The target is an AbrB/MazE/SpoVT family DNA-binding domain-containing protein from Ignisphaera, or possibly one domain of it: MEQTLSKKIRVREVEVRRIIGKKNVKNKTYSYEYYTLSLNLYVPRNIVERYGYEFVVIRDEDKGIITLMPKKLAEEQGIISK

The starting binder is an antibody Fv: VH: QVQLQESGPGLVKPSETLSLTCTVSGFTGPHWNIHWVRQAPGKGLEWLGVIFFIIIIIYNTPFTSRLTISVDTSKNQFSLKLSSVTAADTAVYYCARTNYGPFVHWGQGTLVTVSS VL: EIVLTQSPDFQSVTPKEKVTITCRASQSVDTNLHWYQQKPDQSPKLLIKHASTLQSGIPSRFSGSGSGTDFTLTINSLEAEDAATYYCQQSRSFPLTFGQGTKLEIK

Folding the sequences together gives this model.
């Protein structure tokens, strides 16, 4: 469910999914697990028109924060280089 | 027009904490980055760190244990704190903003002297 | 960390002459190399961005060239007001780093 915090700010609760995968190597089966977010994100048209289609994902493991942002904005701000 | 201005005490005693504020005026939109750079008297420029609007903070390696960069977004004020100072920390301190890499806006700089 | 080494450290120059300052990076910075001028008691001023692009308001006697590890700032016909310290700076990777500076004086 999405919540509105201000005129242009929305909050949506999501849940990490635990995925158990299997891999066969030399006739042996190995199990492994990993965690994913299944996000079907709407990107507002004006963001795509301003910044294009390319985004970056920034994972700050120390703070436990994951940020999605336009690649062009990350370049403009100097987060990544051109 | 974007303007940056550093402020804070000009004299700090050894072993104490140096504390500076950068106030930003003019165009401050939602997408900001504020860097801190210092210059010891007669010496070159040394990059200290940056804070990005998504609250990513990067410090230059020698300063990771002593330096804190923070922001008060309600006041457009950015802070620098450097703990356990010595005479080696005497410098002019700048805040600055980049655009695609180069520093396009600089504050006027503020001299901080570490002396007994 | 990417170390930038400028050459020369100091140069005394006659007005109207061509001045060349070099900056060598310890690893490739592509074109993420910028040049600044700093006069005494002033903040640095951006001259050249991305190796070769002249910043708005900077006289055309200034130019930059290079990519990768070797970069050059050129002052085509030196004027008295160009007496200053010049710095290169890379924005390819963190930490951001500056060259040690090149001081130009007028003979």
């Amino acid at each position: 469910m999405e919540q509105t915090l201000s005129k242009k700010i929305r909050v949506r609760e999501v849940e990490v999914r635990r995925i158990i995968g299997k891999k066969n190597v030399k006739n042996k089966t190995y199990s492994y697990e990993y965690y994913t977010l299944s996000l079907n994100l709407y990107v507002p048209r004006n963001i795509v028109e301003r910044y294009g289609y390319e985004f970056v994902v920034i994972r700050d493991e120390d703070k436990g924060i994951i940020t999605l942002m336009p690649k062009k904005l990350a370049e403009e701000q100097g987060i990544i280089s051109k | 027009q974007v303007q940056l201005q550093e402020s804070g005490p000009g004299l700090v005693k050894p072993s104490e904490t140096l504390s500076l504020t950068c106030t930003v005026s003019g165009f401050t939109g939602p997408h900001w980055n504020i860097h801190w750079v210092r210059q010891a008297p007669g010496k070159g420029l040394e990059w200290l760190g940056v804070i990005f609007f998504i609250i990513i903070i990067i410090y230059n390696t020698p300063f990771t244990s002593r330096l804190t960069i923070s922001v008060d977004t309600s006041k457009n004020q950015f802070s620098l704190k450097l703990s356990s100072v010595t005479a080696a920390d005497t410098a002019v301190y700048y805040c600055a903003r980049t655009n695609y890499g180069p520093f396009v806006h600089w504050g006027q700089g503020t001299l901080v002297t570490v002396s007994s | 960390e990417i170390v930038l080494t400028q050459s020369p450290d100091f140069q005394s120059v006659t007005p109207k002459e061509k001045v060349t300052i070099t900056c060598r990076a310890s690893q490739s910075v592509d074109t993420n190399l910028h040049w600044y001028q700093q006069k005494p008691d002033q903040s640095p001023k951006l001259l050249i961005k991305h190796a070769s692009t002249l910043q708005s308001g900077i006289p055309s006697r200034f130019s930059g060239s290079g990519s990768g590890t070797d970069f050059t700032l050129t002052i085509n016909s030196l004027e008295a007001e160009d007496a200053a310290t010049y710095y290169c700076q890379q924005s390819r990777s963190f930490p951001l780093t500056f060259g040690q500076g090149t001081k130009l004086e007028i003979k």

The site includes the target's helical residues Leu73, Glu75, Glu76 and Gln77, strand residues Asp60, Thr67 and Met69, and loop residues Lys63, Gly78, Ile79, Ser81 and Lys82. Antibody residues carry H: for the heavy chain or L: for the light chain, and target residues have no prefix. Numbering runs sequentially along each chain.

Every structure and effect on binding described here comes from computation, not experiment. Each variant is made from the incumbent, the best design so far, and compared with it.

## Variant 1

Is the H:His31Trp variant predicted to bind the target more strongly than the starting design?

Prediction: No, it appears to bind more weakly. The substitution puts a larger, more hydrophobic ring in CDR-H1. Neither design can be placed reliably on the target, so contacts cannot explain the loss.

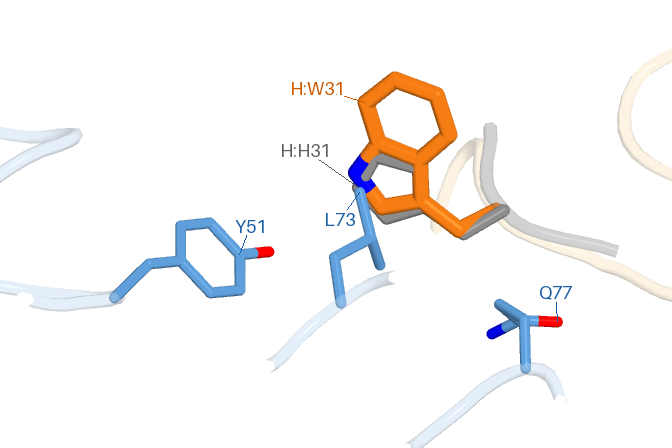
H:His31Trp with target Tyr51, Leu73 and Gln77, showing the old side chain in gray, the new one in orange and target residues in blue. Here and below, any dashes link polar atoms that lie close in one sampled model; the text goes by what most predictions agree on, which may be fewer bonds.

## Variant 2

True or false: relative to the incumbent, H:Phe52Met with H:Ile55Trp would favor binding?

Prediction: False; the pair is expected to disfavor it. CDR-H2 trades a ring for a flexible chain at H:52 and gains bulk at H:55. The binding mode remains uncertain, and neither substitution can be singled out.

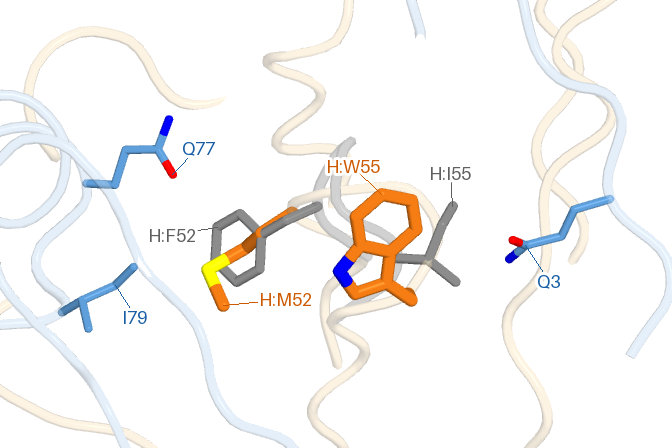
H:Phe52Met and H:Ile55Trp with target Gln3, Gln77 and Ile79, the old binder overlaid on the new pose.

## Variant 3

Does H:Tyr100Asp favor or disfavor binding?

Prediction: It disfavors binding in the model. A large aromatic residue in CDR-H3 becomes a short acid. This might be unwelcome near Glu75 and Glu76, but without a dependable pose that is conjecture.

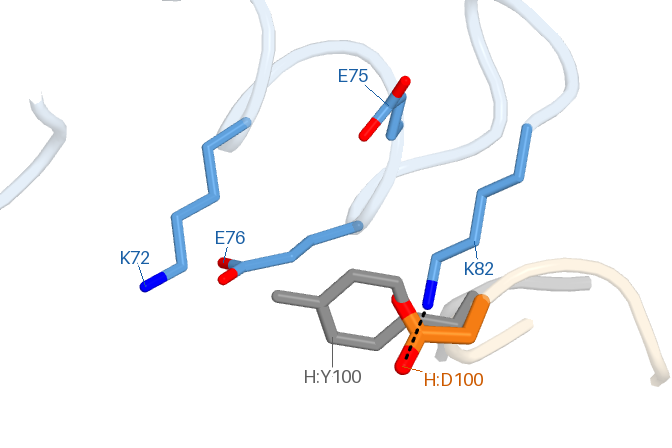
H:Tyr100Asp with target Lys72, Glu75, Glu76 and Lys82.

## Variant 4

Would a variant with H:Ile56Leu and H:Asn99Tyr outcompete the incumbent for the target?

Prediction: Yes, plausibly it would, and it becomes the incumbent. The antibody now adopts a well-defined pose, with H:Tyr99 in CDR-H3 resting against Glu76 and H:Leu56 in CDR-H2 grazing Asp60 and Ile79. Tyrosine offers more packing surface than asparagine, which may help, though the two substitutions' contributions cannot be separated.

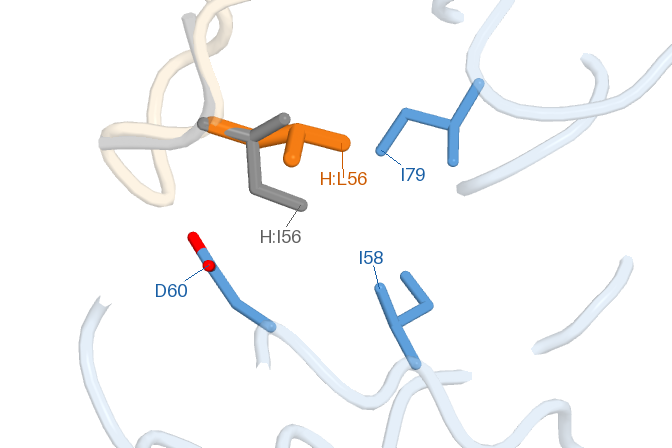
H:Ile56Leu with target Ile58, Asp60 and Ile79.

## Variant 5

Is the variant with H:Ile54Arg and L:Arg92Asn predicted to bind more strongly?

Prediction: No, it appears to bind far more weakly. In the incumbent, H:Ile54 in CDR-H2 packs against Thr67, and L:Arg92 in CDR-L3 hydrogen-bonds to Ser81 through backbone and side chain. The variant has no reliable pose. A charge at a packing position, a shorter reach toward Ser81, or both could be responsible.

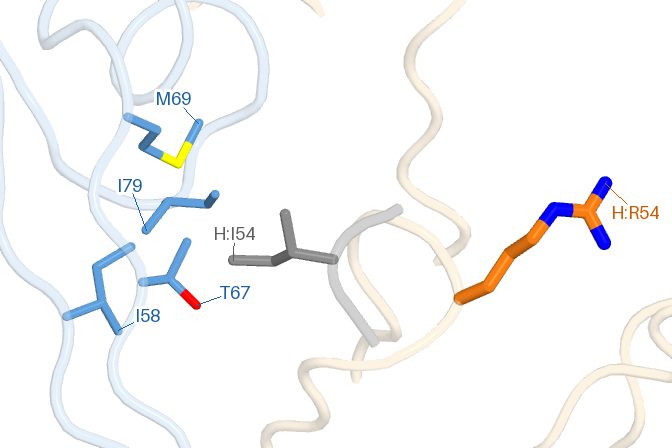
H:Ile54Arg with target Ile58, Thr67, Met69 and Ile79, the variant overlaid on the earlier design's pose.

## Variant 6

True or false: H:Phe52Val with H:Phe53Leu would favor binding?

Prediction: False; the pair is expected to disfavor it strongly. H:Phe52 lies against Gln77, Gly78 and Ile79, while H:Phe53 covers Met69, Leu73 and Gln77. With both rings gone, the placement becomes uncertain. The replacements are still hydrophobic, suggesting that size or aromatic shape matters at one or both positions.

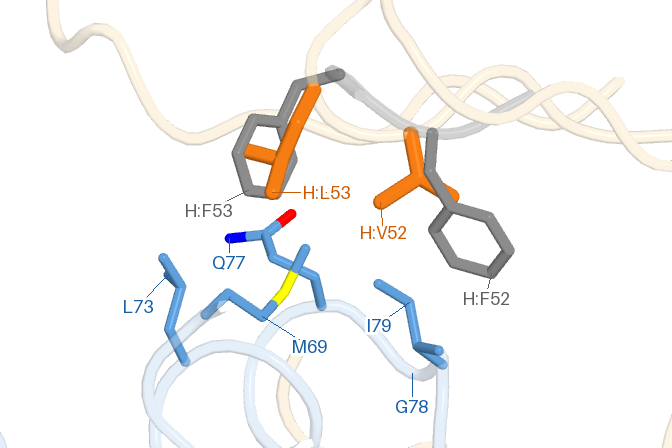
H:Phe52Val and H:Phe53Leu with target Met69, Leu73, Gln77, Gly78 and Ile79.

## Variant 7

Do H:Ile55Gly and L:Phe94Leu together favor or disfavor binding?

Prediction: They disfavor modeled binding. H:55 keeps its backbone hydrogen bond to Lys63. In CDR-L3, L:Phe94 brushes Gly78 and Ile79, whereas leucine reaches only Gly78. L:Arg92 gains a hydrogen bond to the Lys82 backbone, but Gln77 loses hydrogen bonds with H:Asn33 and packing with H:Phe52, which may outweigh that gain.

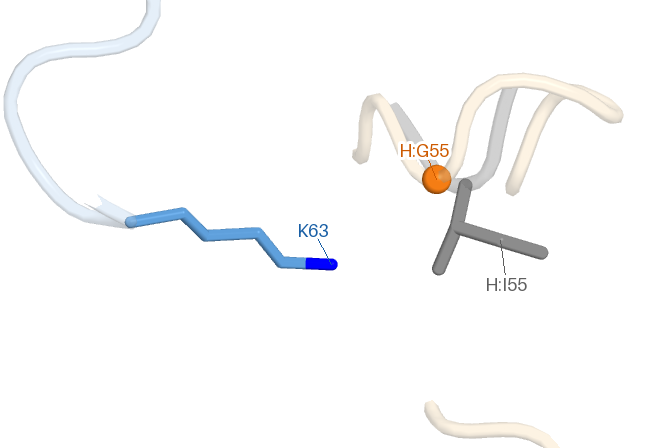
H:Ile55Gly with target Lys63.

## Variant 8

Would a variant with H:Ile55Gly alone outcompete the incumbent?

Prediction: Yes, plausibly it would, and the glycine is carried forward. The hydrogen bond to Lys63 uses the binder's backbone and survives removal of the side chain. H:Ile54 gains packing against Met69, although H:Phe52 loses its packing against Gln77. Glycine's flexibility may let the loop settle more favorably. The comparison also points to L:Phe94Leu as the liability in variant 7.

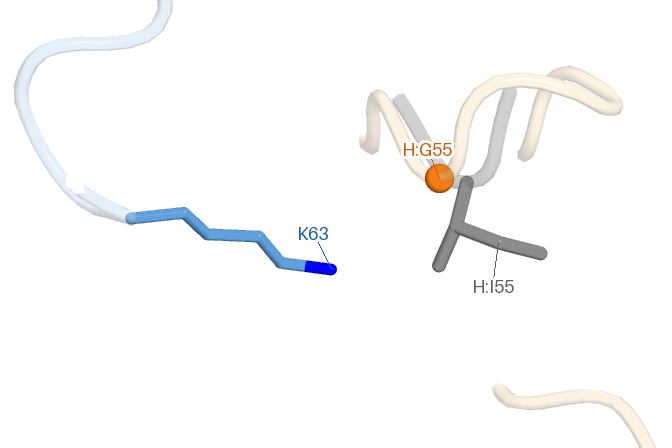
H:Ile55Gly with target Lys63.

## Variant 9

Is the variant with H:Gly55Gln and H:Tyr100Phe predicted to bind more strongly?

Prediction: No, it appears to bind more weakly. H:Gln55 only skims Lys63, without glycine's backbone hydrogen bond. H:Phe100 preserves tyrosine's packing against Glu75 and Glu76 and its backbone-to-backbone hydrogen bond with Glu76, but no longer packs against Lys82. Either loss could contribute.

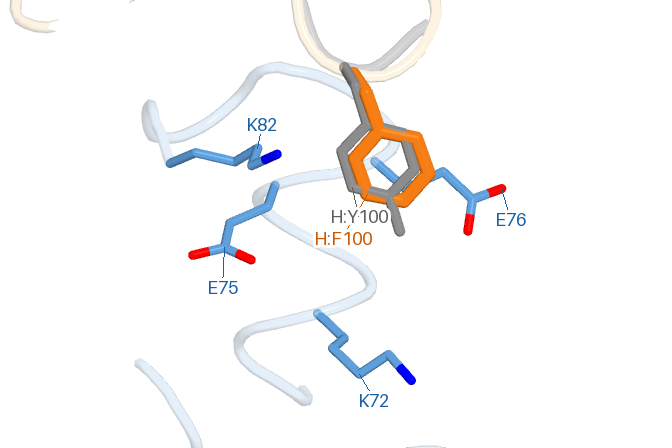
H:Tyr100Phe with target Lys72, Glu75, Glu76 and Lys82.

## Variant 10

True or false: relative to the incumbent, H:Tyr100Gln would favor binding?

Prediction: False; computed binding is about the same, so the incumbent stays. Glutamine keeps the backbone bond and packing with Glu76 while giving up Glu75 and Lys82. Elsewhere, H:Tyr99 gains a hydrogen bond to Glu76, and H:Asn33 loses its backbone bond to Gln77. These changes may offset one another, and a ring at H:100 seems dispensable.

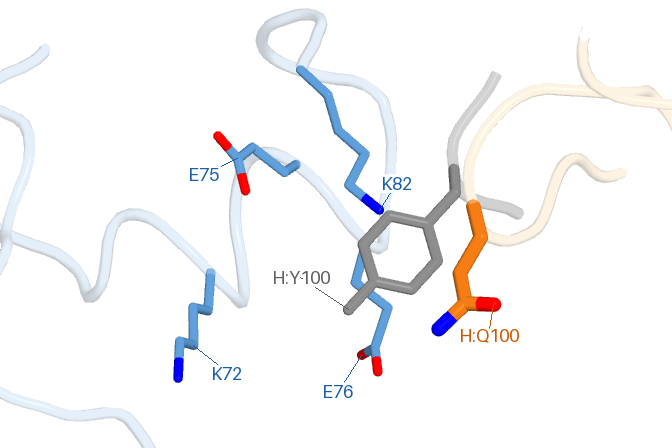
H:Tyr100Gln with target Lys72, Glu75, Glu76 and Lys82.

## Variant 11

Do H:His31Gly and H:Phe52Arg favor or disfavor binding?

Prediction: They strongly disfavor it in the model. The incumbent sets H:His31 against Leu73 and Gln77, and H:Phe52 against Gly78 and Ile79, whereas the variant finds no convincing placement. Glycine removes a packing side chain and arginine brings charge to a nonpolar patch, so either could unsettle the interface.

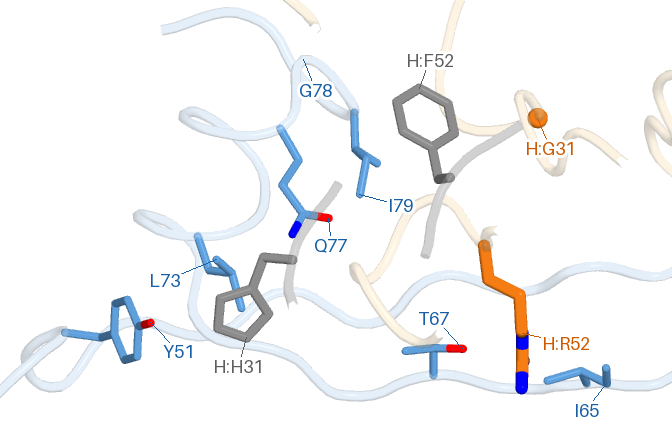
H:His31Gly and H:Phe52Arg with target residues including Leu73, Gln77, Gly78 and Ile79.

## Variant 12

Would the H:Phe53Arg variant outcompete the incumbent?

Prediction: No, plausibly it would lose by a wide margin. The phenylalanine sits against Met69, Leu73 and Gln77, and this substitution alone leaves the pose unresolved. The largely hydrophobic surface probably cannot repay the cost of stripping water from arginine's charged group.

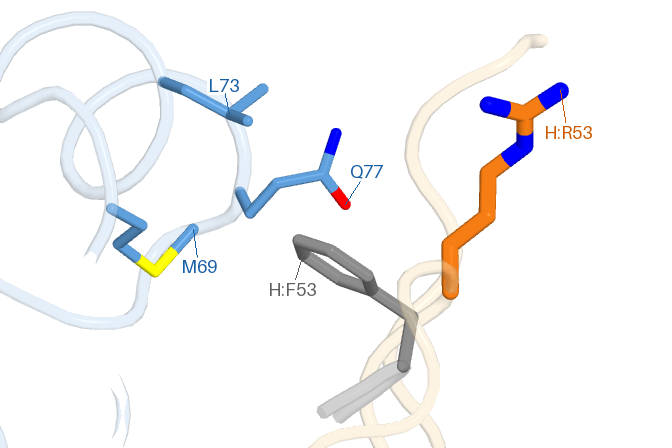
H:Phe53Arg with target Met69, Leu73 and Gln77.

## Variant 13

Is the variant with H:Ile54Val and L:Asn32Tyr predicted to bind more strongly?

Prediction: No, it appears to bind far more weakly. H:Ile54 nestles against Thr67, Met69 and Ile79, while L:Asn32 in CDR-L1 lightly touches Ser81 and Lys82. No dependable pose remains after the change. Valine may underfill the first patch, or tyrosine may crowd the second.

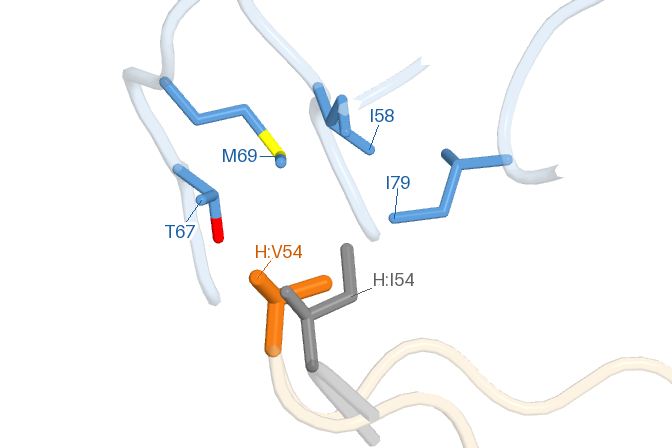
H:Ile54Val with target Ile58, Thr67, Met69 and Ile79.

## Variant 14

True or false: H:Pro102Ala with L:Arg92Lys would favor binding?

Prediction: True; computed binding improves, and both substitutions enter the incumbent. H:102 in CDR-H3 makes no lasting target contact as proline or alanine. L:Arg92 by now only grazes Ser81, and lysine does the same. The contacts do not explain the gain.

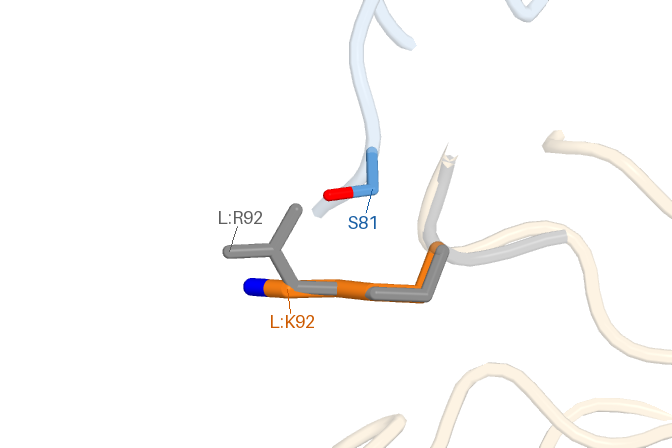
L:Arg92Lys with target Ser81.

## Variant 15

Do H:Thr98Lys and H:Tyr100Arg favor or disfavor binding?

Prediction: They are expected to disfavor it. In CDR-H3, H:Thr98 brushes Glu76 and Gln77, and lysine brushes only Glu76. H:Arg100 retains the backbone bond with Glu76 but none of tyrosine's packing. L:Asn32 gains a hydrogen bond to the Lys82 backbone, while H:Asn33 loses its backbone bond to Gln77. Neither new positive charge forms a salt bridge, so the lost packing may go largely uncompensated.

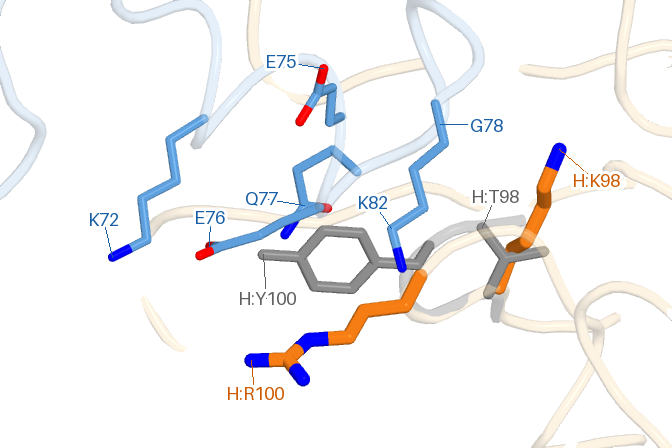
H:Thr98Lys and H:Tyr100Arg with target residues including Glu75, Glu76, Gln77 and Lys82.

## Variant 16

Would the H:Tyr100His variant outcompete the incumbent?

Prediction: Plausibly not; they look evenly matched, and tyrosine stays. Histidine keeps the packing against both glutamates and the backbone bond with Glu76, adds a hydrogen bond to the Glu75 backbone, and lets go of Lys82. Elsewhere, L:His50 picks up Lys82 and H:Phe52 regains Gln77, while H:Ile54 loses its packing against Ile79. The smaller polar ring seems to make an even trade.

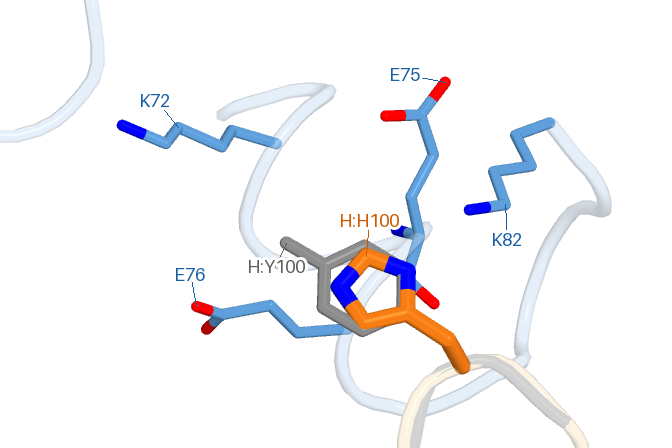
H:Tyr100His with target Lys72, Glu75, Glu76 and Lys82.

## Variant 17

Is the variant with H:Phe53Ile and H:Ile54Trp predicted to bind more strongly?

Prediction: No, it appears to bind far more weakly. H:Ile53 holds none of phenylalanine's contacts with Met69, Leu73 and Gln77. H:Trp54 still meets Met69 and Ile79 but loses Thr67. H:Phe52 exchanges Gly78 for Gln77, and L:Phe94 gains packing against Ile79. A larger ring at H:54 apparently cannot stand in for the one lost next door, and may itself fit poorly.

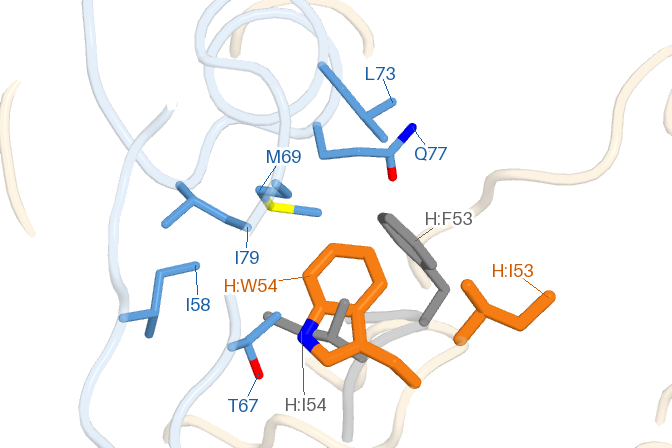
H:Phe53Ile and H:Ile54Trp with target residues including Thr67, Met69, Leu73, Gln77 and Ile79.

## Variant 18

True or false: H:Tyr99Arg with H:Tyr100His would favor binding?

Prediction: False; modeled binding is essentially unaffected, and the incumbent stays. H:Arg99 replaces packing against Glu76 with a salt bridge. H:His100 keeps tyrosine's contacts with both glutamates but not Lys82. Again H:Phe52 gains Gln77 and H:Ile54 loses Ile79. Since histidine alone is about neutral, the salt bridge seems worth roughly as much as the packing it replaces.

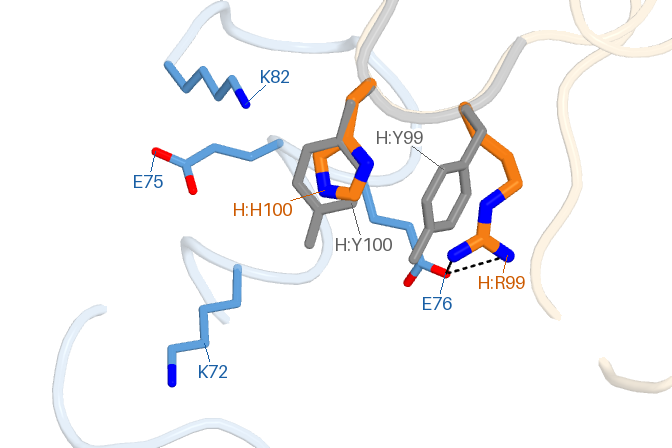
H:Tyr99Arg and H:Tyr100His with target Lys72, Glu75, Glu76 and Lys82.

## Which design ranks highest?

Variant 14 does, and it is predicted to bind far better than the start, with a confidently modeled interface. It carries H:Ile55Gly, H:Ile56Leu, H:Asn99Tyr, H:Pro102Ala and L:Arg92Lys.

Its sequence is: VH: QVQLQESGPGLVKPSETLSLTCTVSGFTGPHWNIHWVRQAPGKGLEWLGVIFFIGLIIYNTPFTSRLTISVDTSKNQFSLKLSSVTAADTAVYYCARTYYGAFVHWGQGTLVTVSS VL: EIVLTQSPDFQSVTPKEKVTITCRASQSVDTNLHWYQQKPDQSPKLLIKHASTLQSGIPSRFSGSGSGTDFTLTINSLEAEDAATYYCQQSKSFPLTFGQGTKLEIK

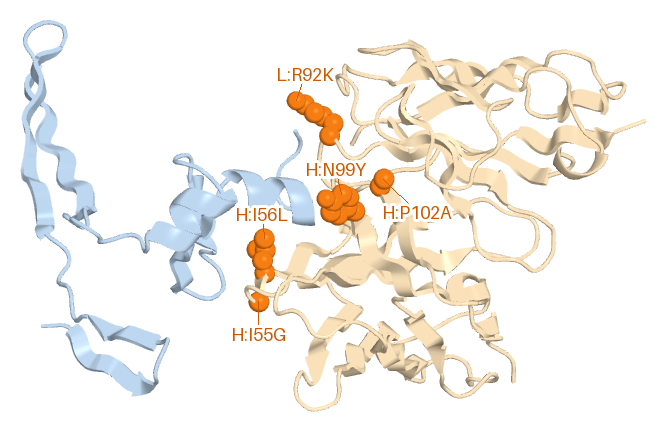
The whole final complex, with the target in pale blue, the binder in pale orange and side chains that differ from the start as orange spheres.

## What does this target want from a binder?

The predictions favor a closely fitted hydrophobic CDR-H2: H:Phe52 against Gly78 and Ile79, H:Phe53 against Met69, Leu73 and Gln77, and H:Ile54 against Thr67, Met69 and Ile79. At H:55, where the backbone bonds to Lys63, they prefer glycine to isoleucine. CDR-H1 supports this patch, with H:His31 resting on Leu73 and H:Asn33 hydrogen-bonding to Gln77.

In CDR-H3, they favor side chains that engage Glu76. Tyrosine, histidine and glutamine rank alike at H:100, each combining packing with a backbone bond. Tyrosine suits H:99, and arginine is comparable alongside H:His100. The light chain makes only slight contact, yet phenylalanine is preferred to leucine at L:94.

The predictions argue most directly against arginine at H:53 and, in the poorly placed starting design, against tryptophan at H:31 and aspartate at H:100. Every variant that alters H:52, H:53 or H:54 ranks lower, even with hydrophobic replacements. Most of these carry two substitutions, so individual blame is uncertain, but the pattern favors keeping all three residues intact.